# Editing a minibinder against a Rhodobacterales Cu-Zn superoxide dismutase

Target sequence: MTRLSLMTAAALGFASPVIAADSAAMAMMKTAQGADAGVVQIRQAGDGTLFQAELSGLAPGWHSFHVHEAGRCDDGFQAAGGHYAPAGNDHGLMAEGGAHAGDLPNIYVHSNGEAKAEFYSARLSIIGGDAPMMDEEGSAIVIHAQPDTYETEAEAGDRVACGVISQTK

Starting binder: QDYDYVFYQYYDDDNGYIVYFYYKRRGDPRFRQEPPRRVPSAAAARALRRRFLRRFGALRRRR

Modelled complex:
Amino acid sequence: MTRLSLMTAAALGFASPVIAADSAAMAMMKTAQGADAGVVQIRQAGDGTLFQAELSGLAPGWHSFHVHEAGRCDDGFQAAGGHYAPAGNDHGLMAEGGAHAGDLPNIYVHSNGEAKAEFYSARLSIIGGDAPMMDEEGSAIVIHAQPDTYETEAEAGDRVACGVISQTK
Amino acid sequence: QDYDYVFYQYYDDDNGYIVYFYYKRRGDPRFRQEPPRRVPSAAAARALRRRFLRRFGALRRRR
Repeated sequence: MTRLSLMTAAALGFASPVIAADSAAMAMMKTAQGADAGVVQIRQAGDGTLFQAELSGLAPGWHSFHVHEAGRCDDGFQAAGGHYAPAGNDHGLMAEGGAHAGDLPNIYVHSNGEAKAEFYSARLSIIGGDAPMMDEEGSAIVIHAQPDTYETEAEAGDRVACGVISQTK
Repeated sequence: QDYDYVFYQYYDDDNGYIVYFYYKRRGDPRFRQEPPRRVPSAAAARALRRRFLRRFGALRRRR
């Protein structure tokens, strides 16, 4: 008796197996009070994603910087959901079971409230691949009050800035 | 070998930019950092970025 398995898993709509080579996106960052907090430019760079952040209006010191799983910044930024983790890993760049695809290194905000930072993720993509930020739910960049510990518990504190990631190319 | 994070970060101060390089090999829990570099300008920092990305981006493409 041959059992025809409904392999709808193959039809679960994995993102395209091909990363879109010339994709670009951006996030217009806002504070919880609605003030401009800068911009993050996002570009496909090889098989990974380059982030270029120019931020303002933030408290000085180190802050967590994450890609969150939903492209929404309402509800005091809670609508962004958790860290983007399509592979189901634990949190933490240094954690044994980590990291989420959306776990990124901390940023440093200067005494004047500004930050300029660039980083590259080999785990994230804009379109296509295993962790596309432009998936069905979209994604958002969230900056937290505290630096990420890089361990299993982020201890990141409040969400102080958020920007929905929108494709520009 | 694939790398999960090929990362650098810089900021401006009175003496130019400080550029940090971090990377993590996929499947390896260890972060690695190359010694930070002080450079005189944003253009010099971008030049270091290009070299860093070519090194690690090319390795990823072999897989």

All structures and rankings here are predictions from modelled interfaces, not measurements.

## Gln9→Asp + Arg49→Gln + Leu53→Phe

How do these binder edits compare with the start?

Prediction: The variant ranks lower and cannot be placed reliably. Originally, Gln9 hydrogen-bonds to the backbone of target Asn106 and Glu118, Arg49 forms a salt bridge with that glutamate, and Leu53 touches target Tyr120. Added negative charge near Glu118 may hurt, but no edit is isolated.

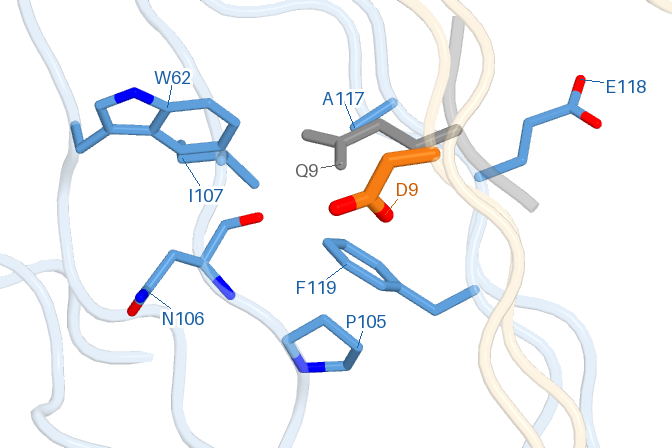
Gln9→Asp near target Asn106 and Glu118, with the old side chain gray, the new orange and target residues blue. Only one of the repeated predictions is pictured each time, with dashes for its possible hydrogen bonds; the text follows the consensus of the predictions, so the two can differ.

## Tyr8→Val + Tyr11→Asn + Leu53→Ile

What happens when two tyrosines in the first strand shrink and a helix leucine changes shape?

Prediction: This variant outperforms the start in silico and becomes the running best. The pose shifts: position 8 trades target Glu118 for Pro105, Asn11 only grazes target His110, which Tyr11 lay against, and Ile53 retains target Tyr120. Valine's preference for strands may contribute.

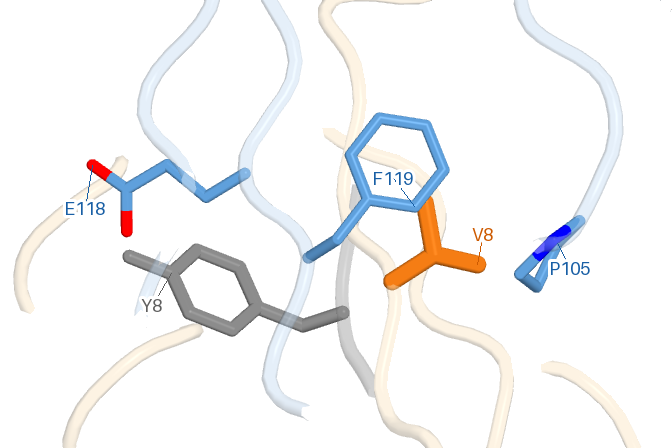
Tyr8→Val with target Pro105 and Glu118.

## Phe7→His + Phe31→Asp

Can polar residues replace these phenylalanines?

Prediction: The variant ranks far lower, with no dependable pose. In the running best, strand residue Phe7 meets target Tyr120, while loop residue Phe31 covers target Leu93, Ala99 and Arg123. Both edits plausibly sacrifice nonpolar contact.

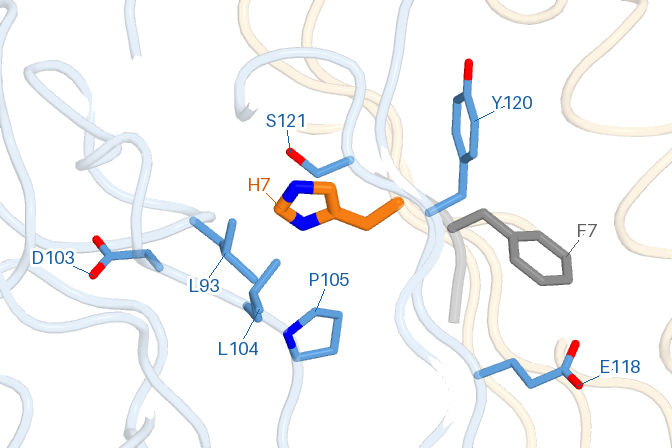
Phe7→His near target Pro105 and Tyr120.

## Phe31→Glu

What does an acid at position 31 do alone?

Prediction: It underperforms by a wide margin in silico, and its placement is uncertain. Although target Arg123 is nearby, a carboxylate probably suits the nonpolar surface of target Leu93 and Ala99 poorly.

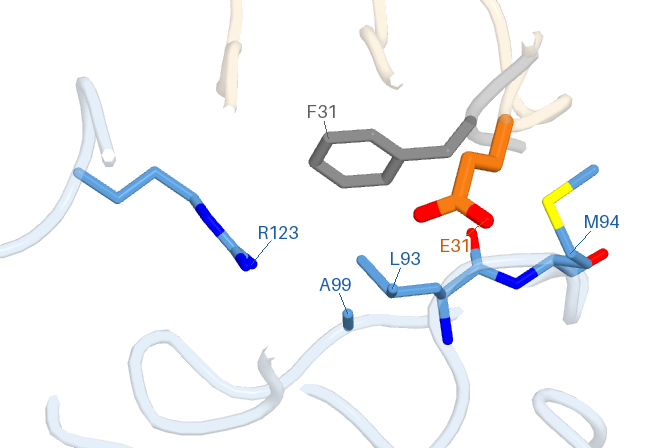
Phe31→Glu laid onto the earlier pose, with target Leu93, Ala99 and Arg123.

## Arg60→His

Does this helix position accept histidine?

Prediction: The variant ranks lower, without a reliable pose. Arg60 only brushes target Asp47 and Ala122, so contacts explain little, though its positive charge may complement the aspartate.

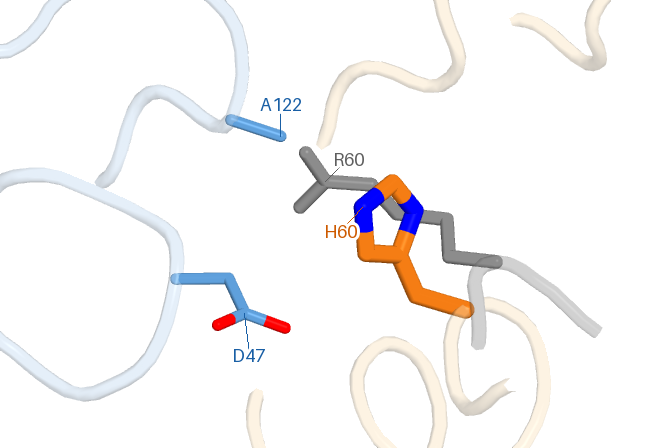
Arg60→His with target Asp47 and Ala122.

## Tyr5→Phe + Asp13→Glu + Tyr22→Pro

How do edits in two strands and a loop combine?

Prediction: They rank far lower, leaving the binding mode unresolved. Beforehand, Tyr5 touches target Tyr120, Asp13 has no steady partner, and Tyr22 rests against target Met94 and Pro105. Proline could disrupt the second strand, though blame cannot be assigned.

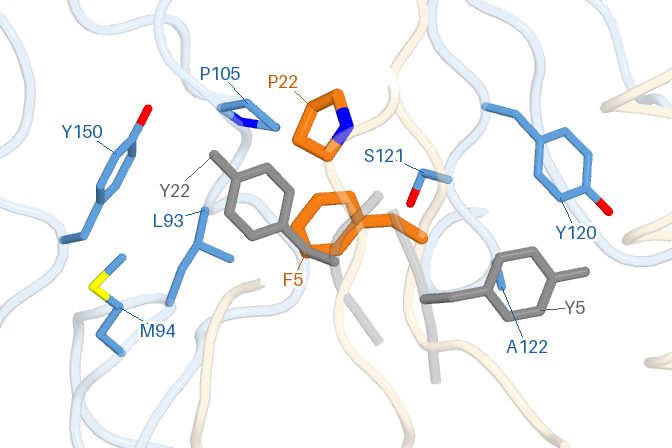
Tyr5→Phe + Tyr22→Pro near target Met94, Pro105 and Tyr120.

## Arg49→Lys + Arg60→Gln

Are these helix arginines replaceable?

Prediction: The pair underperforms the running best in silico and yields no trustworthy pose. Lysine could in principle keep Arg49's salt bridge with target Glu118, whereas glutamine removes the charge near target Asp47. Either edit may be responsible.

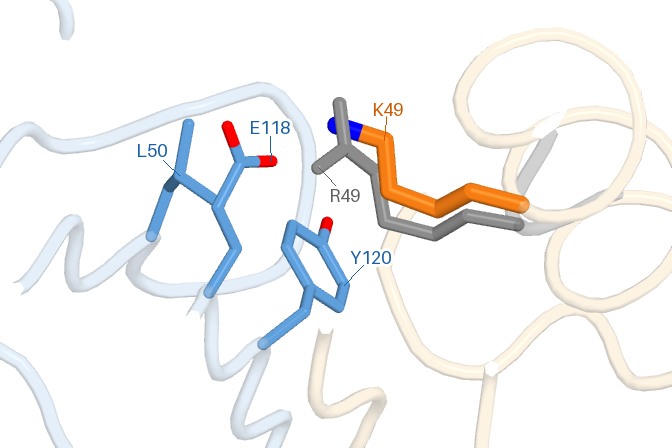
Arg49→Lys laid onto the earlier pose, with target Glu118 and Tyr120.

## Arg60→Asp + Arg61→Asn

What if the helix end turns less positive?

Prediction: The ranking is lower and the pose uncertain. Arg61 has no steady target contact to lose, while Asp60 might repel target Asp47.

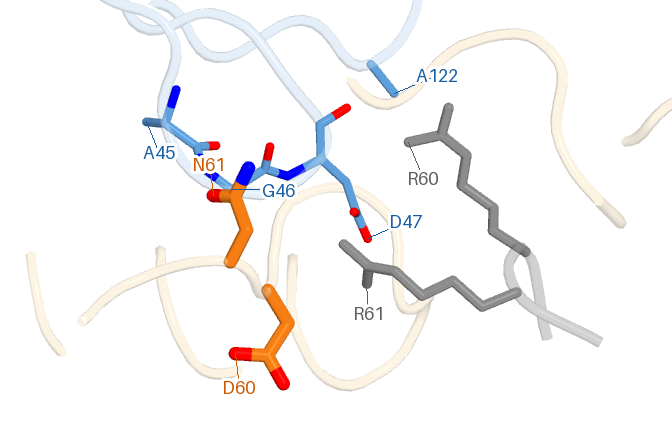
Arg60→Asp + Arg61→Asn laid onto the earlier pose, near target Asp47 and Ala122.

## Phe7→Ile + Arg49→Met

How do aliphatic side chains fare here?

Prediction: The variant ranks far higher and becomes the running best. Position 7 moves from target Tyr120 to Pro105, and Met49 lies against target Glu118, replacing the salt bridge. In the shifted pose, binder Val6 and Val8 gain backbone hydrogen bonds to target Ala122 and Tyr120. Better strand pairing may explain the gain, which belongs to the edits jointly.

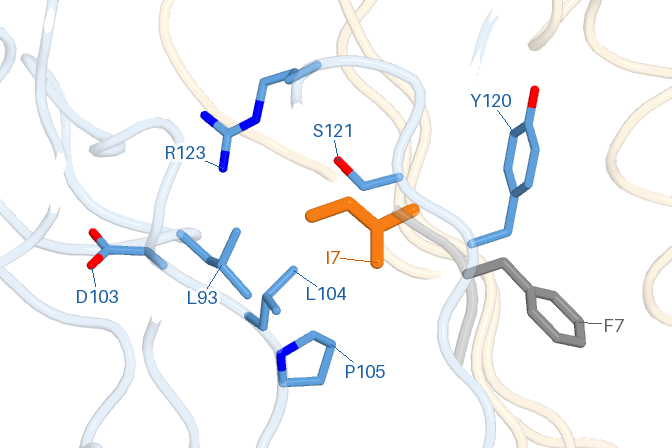
Phe7→Ile with target Pro105 and Tyr120.

## Tyr5→Phe + Tyr22→Ala

What follows from trimming these tyrosines?

Prediction: This variant ranks far lower and cannot be positioned with confidence. Tyr5, now beside target Arg123, loses its hydroxyl, and position 22 loses the ring that meets target Met94 and Pro105. The ring seems the greater loss, but neither edit is tested alone.

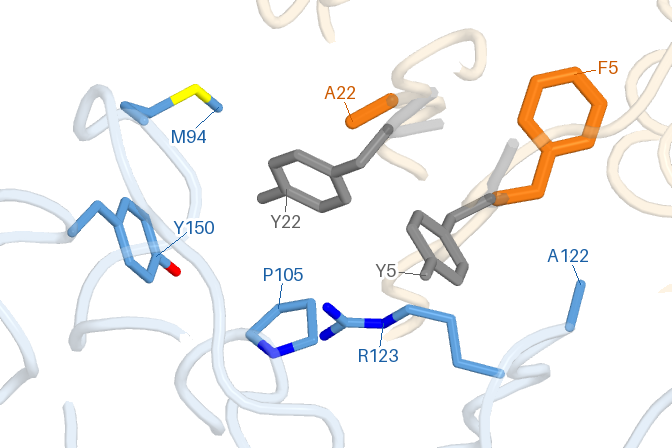
Tyr5→Phe + Tyr22→Ala laid onto the earlier pose, with target Met94, Pro105 and Arg123.

## Asp13→Leu

Does leucine suit this loop?

Prediction: It outperforms the running best in silico and is carried forward. Asp13 touches target Tyr108; Leu13 reaches target Trp62 as well, and a nonpolar side chain likely suits these rings better. Binder Asn11 gains a hydrogen bond to the target's Asn106 backbone, and Arg60 a salt bridge with target Asp47.

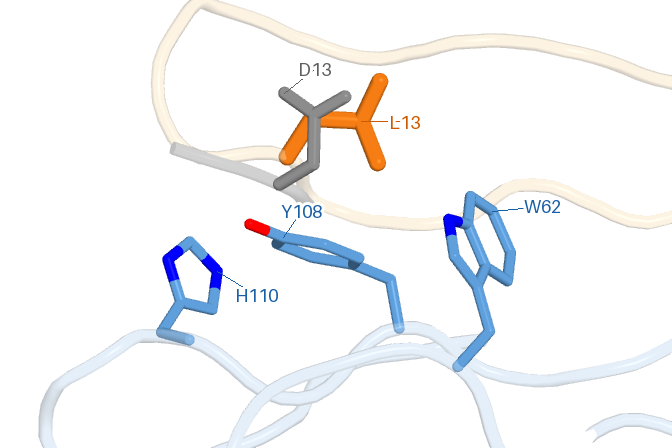
Asp13→Leu with target Trp62 and Tyr108.

## Arg61→Ala

How much does this helix side chain matter?

Prediction: The ranking is essentially unchanged, so the running best stays. Neither residue steadily touches the target. The salt bridge from binder Arg60 to target Asp47 disappears at no evident cost.

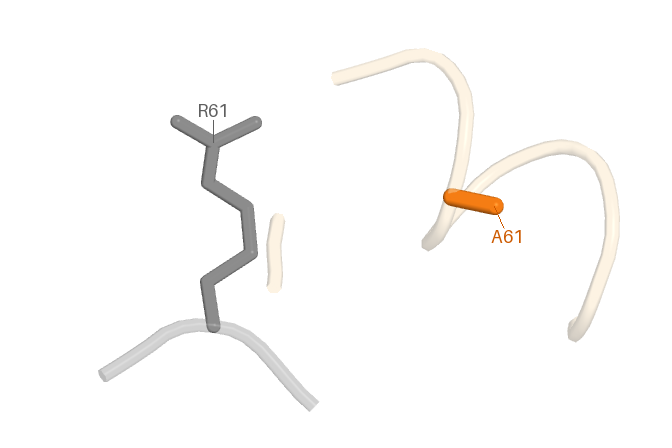
Arg61→Ala with the old binder laid onto the new pose and no target residue close enough to draw.

## Phe31→Met

Can a flexible nonpolar chain replace the ring?

Prediction: The variant ranks about level and is not kept. Met31 retains target Leu93 and exchanges target Ala99 for Met94, suggesting aromaticity is dispensable here.

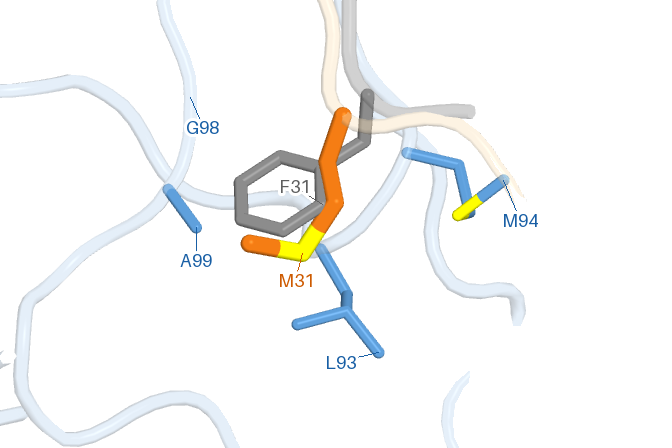
Phe31→Met with target Leu93, Met94 and Ala99.

## Tyr20→Val + Tyr22→Ile

What about branched residues in the second strand?

Prediction: They underperform heavily in silico. Position 20 loses target Trp62, and position 22 keeps target Pro105 but loses Leu93 and Met94. Binder Asn11's hydrogen bonds to the target's Asn106 and Tyr108 backbone also vanish. The shorter side chains apparently lack the reach.

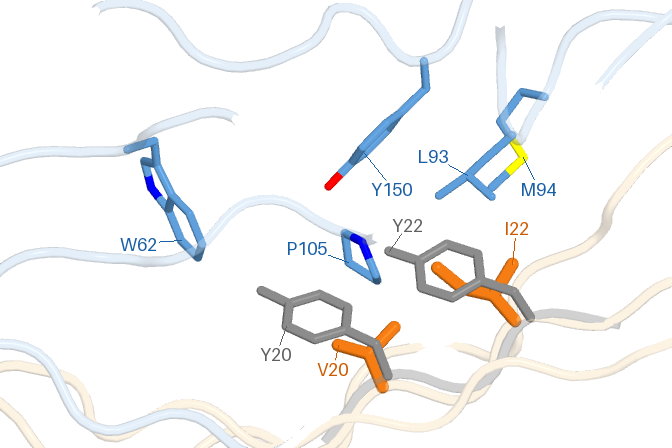
Tyr20→Val + Tyr22→Ile with target Trp62, Leu93, Met94 and Pro105.

## Phe31→Ser

How does a small polar residue compare?

Prediction: It roughly ties the running best, which stands. Ser31 hydrogen-bonds to the target's Leu93 backbone and touches target Met94, while binder Tyr5 takes over the contact with target Ala99. The acids' earlier trouble may therefore reflect charge more than lost bulk, although they were tried on a different running best.

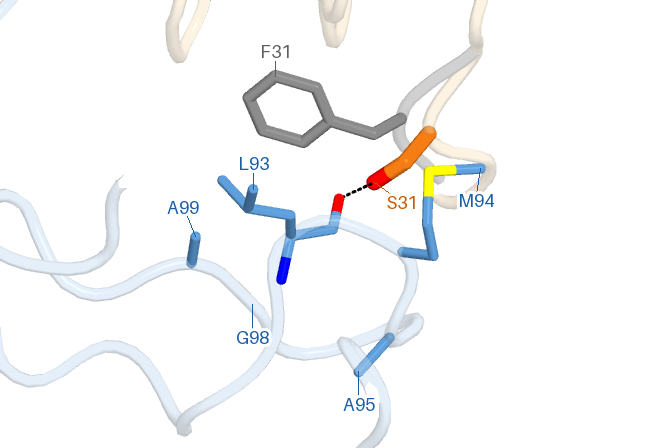
Phe31→Ser with target Leu93, Met94 and Ala99.

## Asp12→Glu + Arg61→Ala

What does a longer acid in the first strand do alongside the helix alanine?

Prediction: The variant ranks higher, and both edits enter the running best. Glu12 keeps Asp12's backbone hydrogen bonds to target His110 and Lys116, and its side chain now touches and hydrogen-bonds to His110. Ala61 makes no steady contact and is neutral alone, so glutamate's extra reach probably supplies the gain.

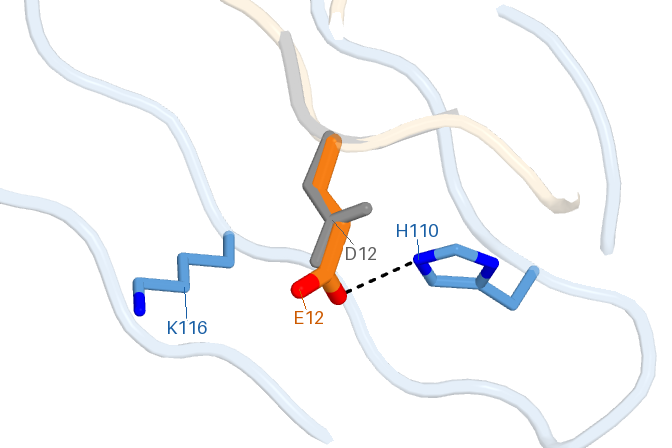
Asp12→Glu with target His110 and Lys116.

## Tyr10→Ile

Does this strand position need tyrosine?

Prediction: The two rank about equally, and Tyr10 stays. Ile10 gives up target Lys116, Ala117 and the side-chain hydrogen bond to Glu118, but still touches Glu118 and pairs with its backbone. That pairing may matter more than the ring.

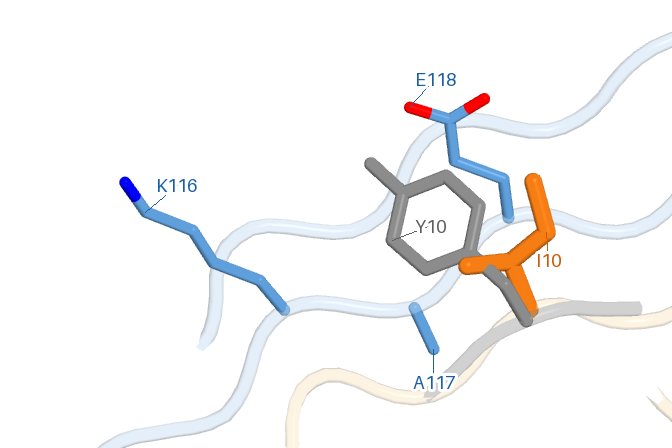
Tyr10→Ile with target Lys116, Ala117 and Glu118.

## Glu12→Pro + Arg60→Lys

How do a strand proline and a helix lysine fare?

Prediction: Together they rank far lower, and the pose shifts. Pro12 still touches target Lys116 but loses the hydrogen bonds to it and to target His110. Lys60 loses arginine's faint contacts with target Asp47 and Ala122. Proline, lacking a backbone NH, is the likelier cause.

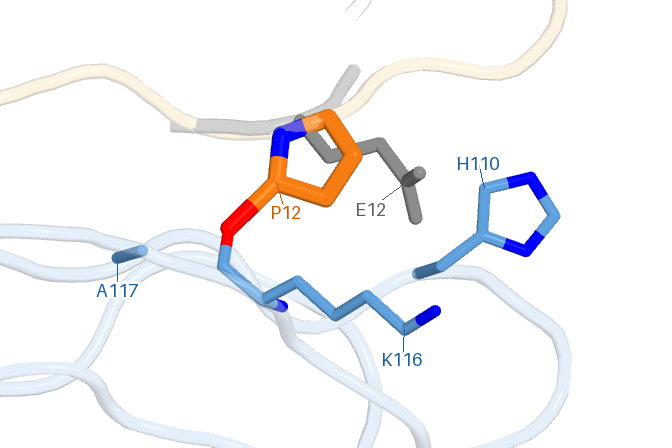
Glu12→Pro with target His110 and Lys116.

## Tyr22→Trp

What does a larger ring do in the second strand?

Prediction: The ranking hardly moves, so Tyr22 remains. Trp22 keeps target Leu93, Met94 and Pro105 and adds Tyr150, while binder Lys24 loses its hydrogen bond to the target's Gly98 backbone. Either ring appears sufficient.

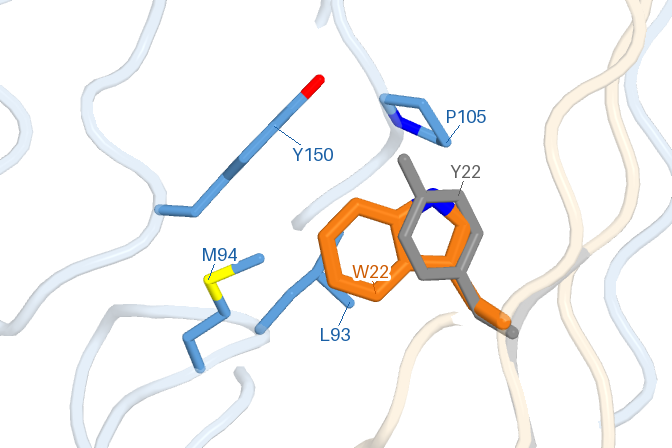
Tyr22→Trp with target Leu93, Met94, Pro105 and Tyr150.

## What the predictions favor

The best design carries Phe7→Ile + Tyr8→Val + Tyr11→Asn + Asp12→Glu + Asp13→Leu + Arg49→Met + Leu53→Ile + Arg61→Ala. It ranks far higher than the start, with a confidently predicted interface.

Final binder: QDYDYVIVQYNELDNGYIVYFYYKRRGDPRFRQEPPRRVPSAAAARALMRRFIRRFGALRARR

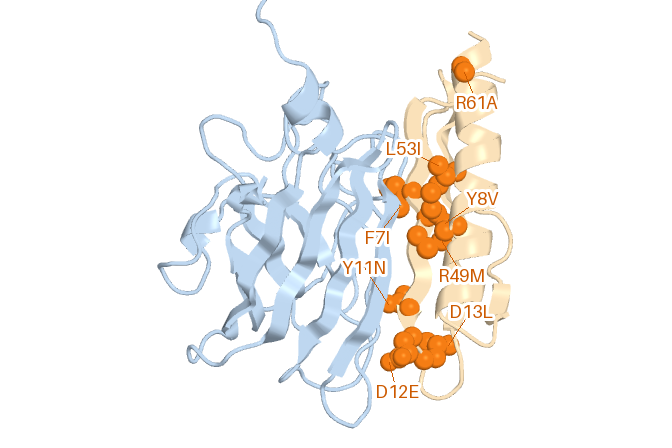
The final complex, with the target pale blue, the binder pale orange and side chains that differ from the start as orange spheres.

The predictions favor a binder strand whose positions 6, 8, 10 and 12 pair with the backbone of target Ala122, Tyr120, Glu118 and Lys116. Branched nonpolar residues at 7 and 8, asparagine at 11 bonding to the target backbone, and nonpolar helix residues at 49 and 53 all feature, though each arrives with other edits. Support is more direct for leucine at 13 against target Trp62 and Tyr108, and glutamate at 12 reaching target His110.

The models also favor an aromatic ring at binder position 22 over target Leu93, Met94 and Pro105, and keeping binder Tyr5, Tyr20 and Arg60, whose replacements appear only in lower-ranking variants. Position 10 accepts isoleucine, 31 methionine or serine, and 61 alanine. The predictions argue against acids at 31 and, from combined edits only, against strand prolines and smaller side chains at 20 and 22.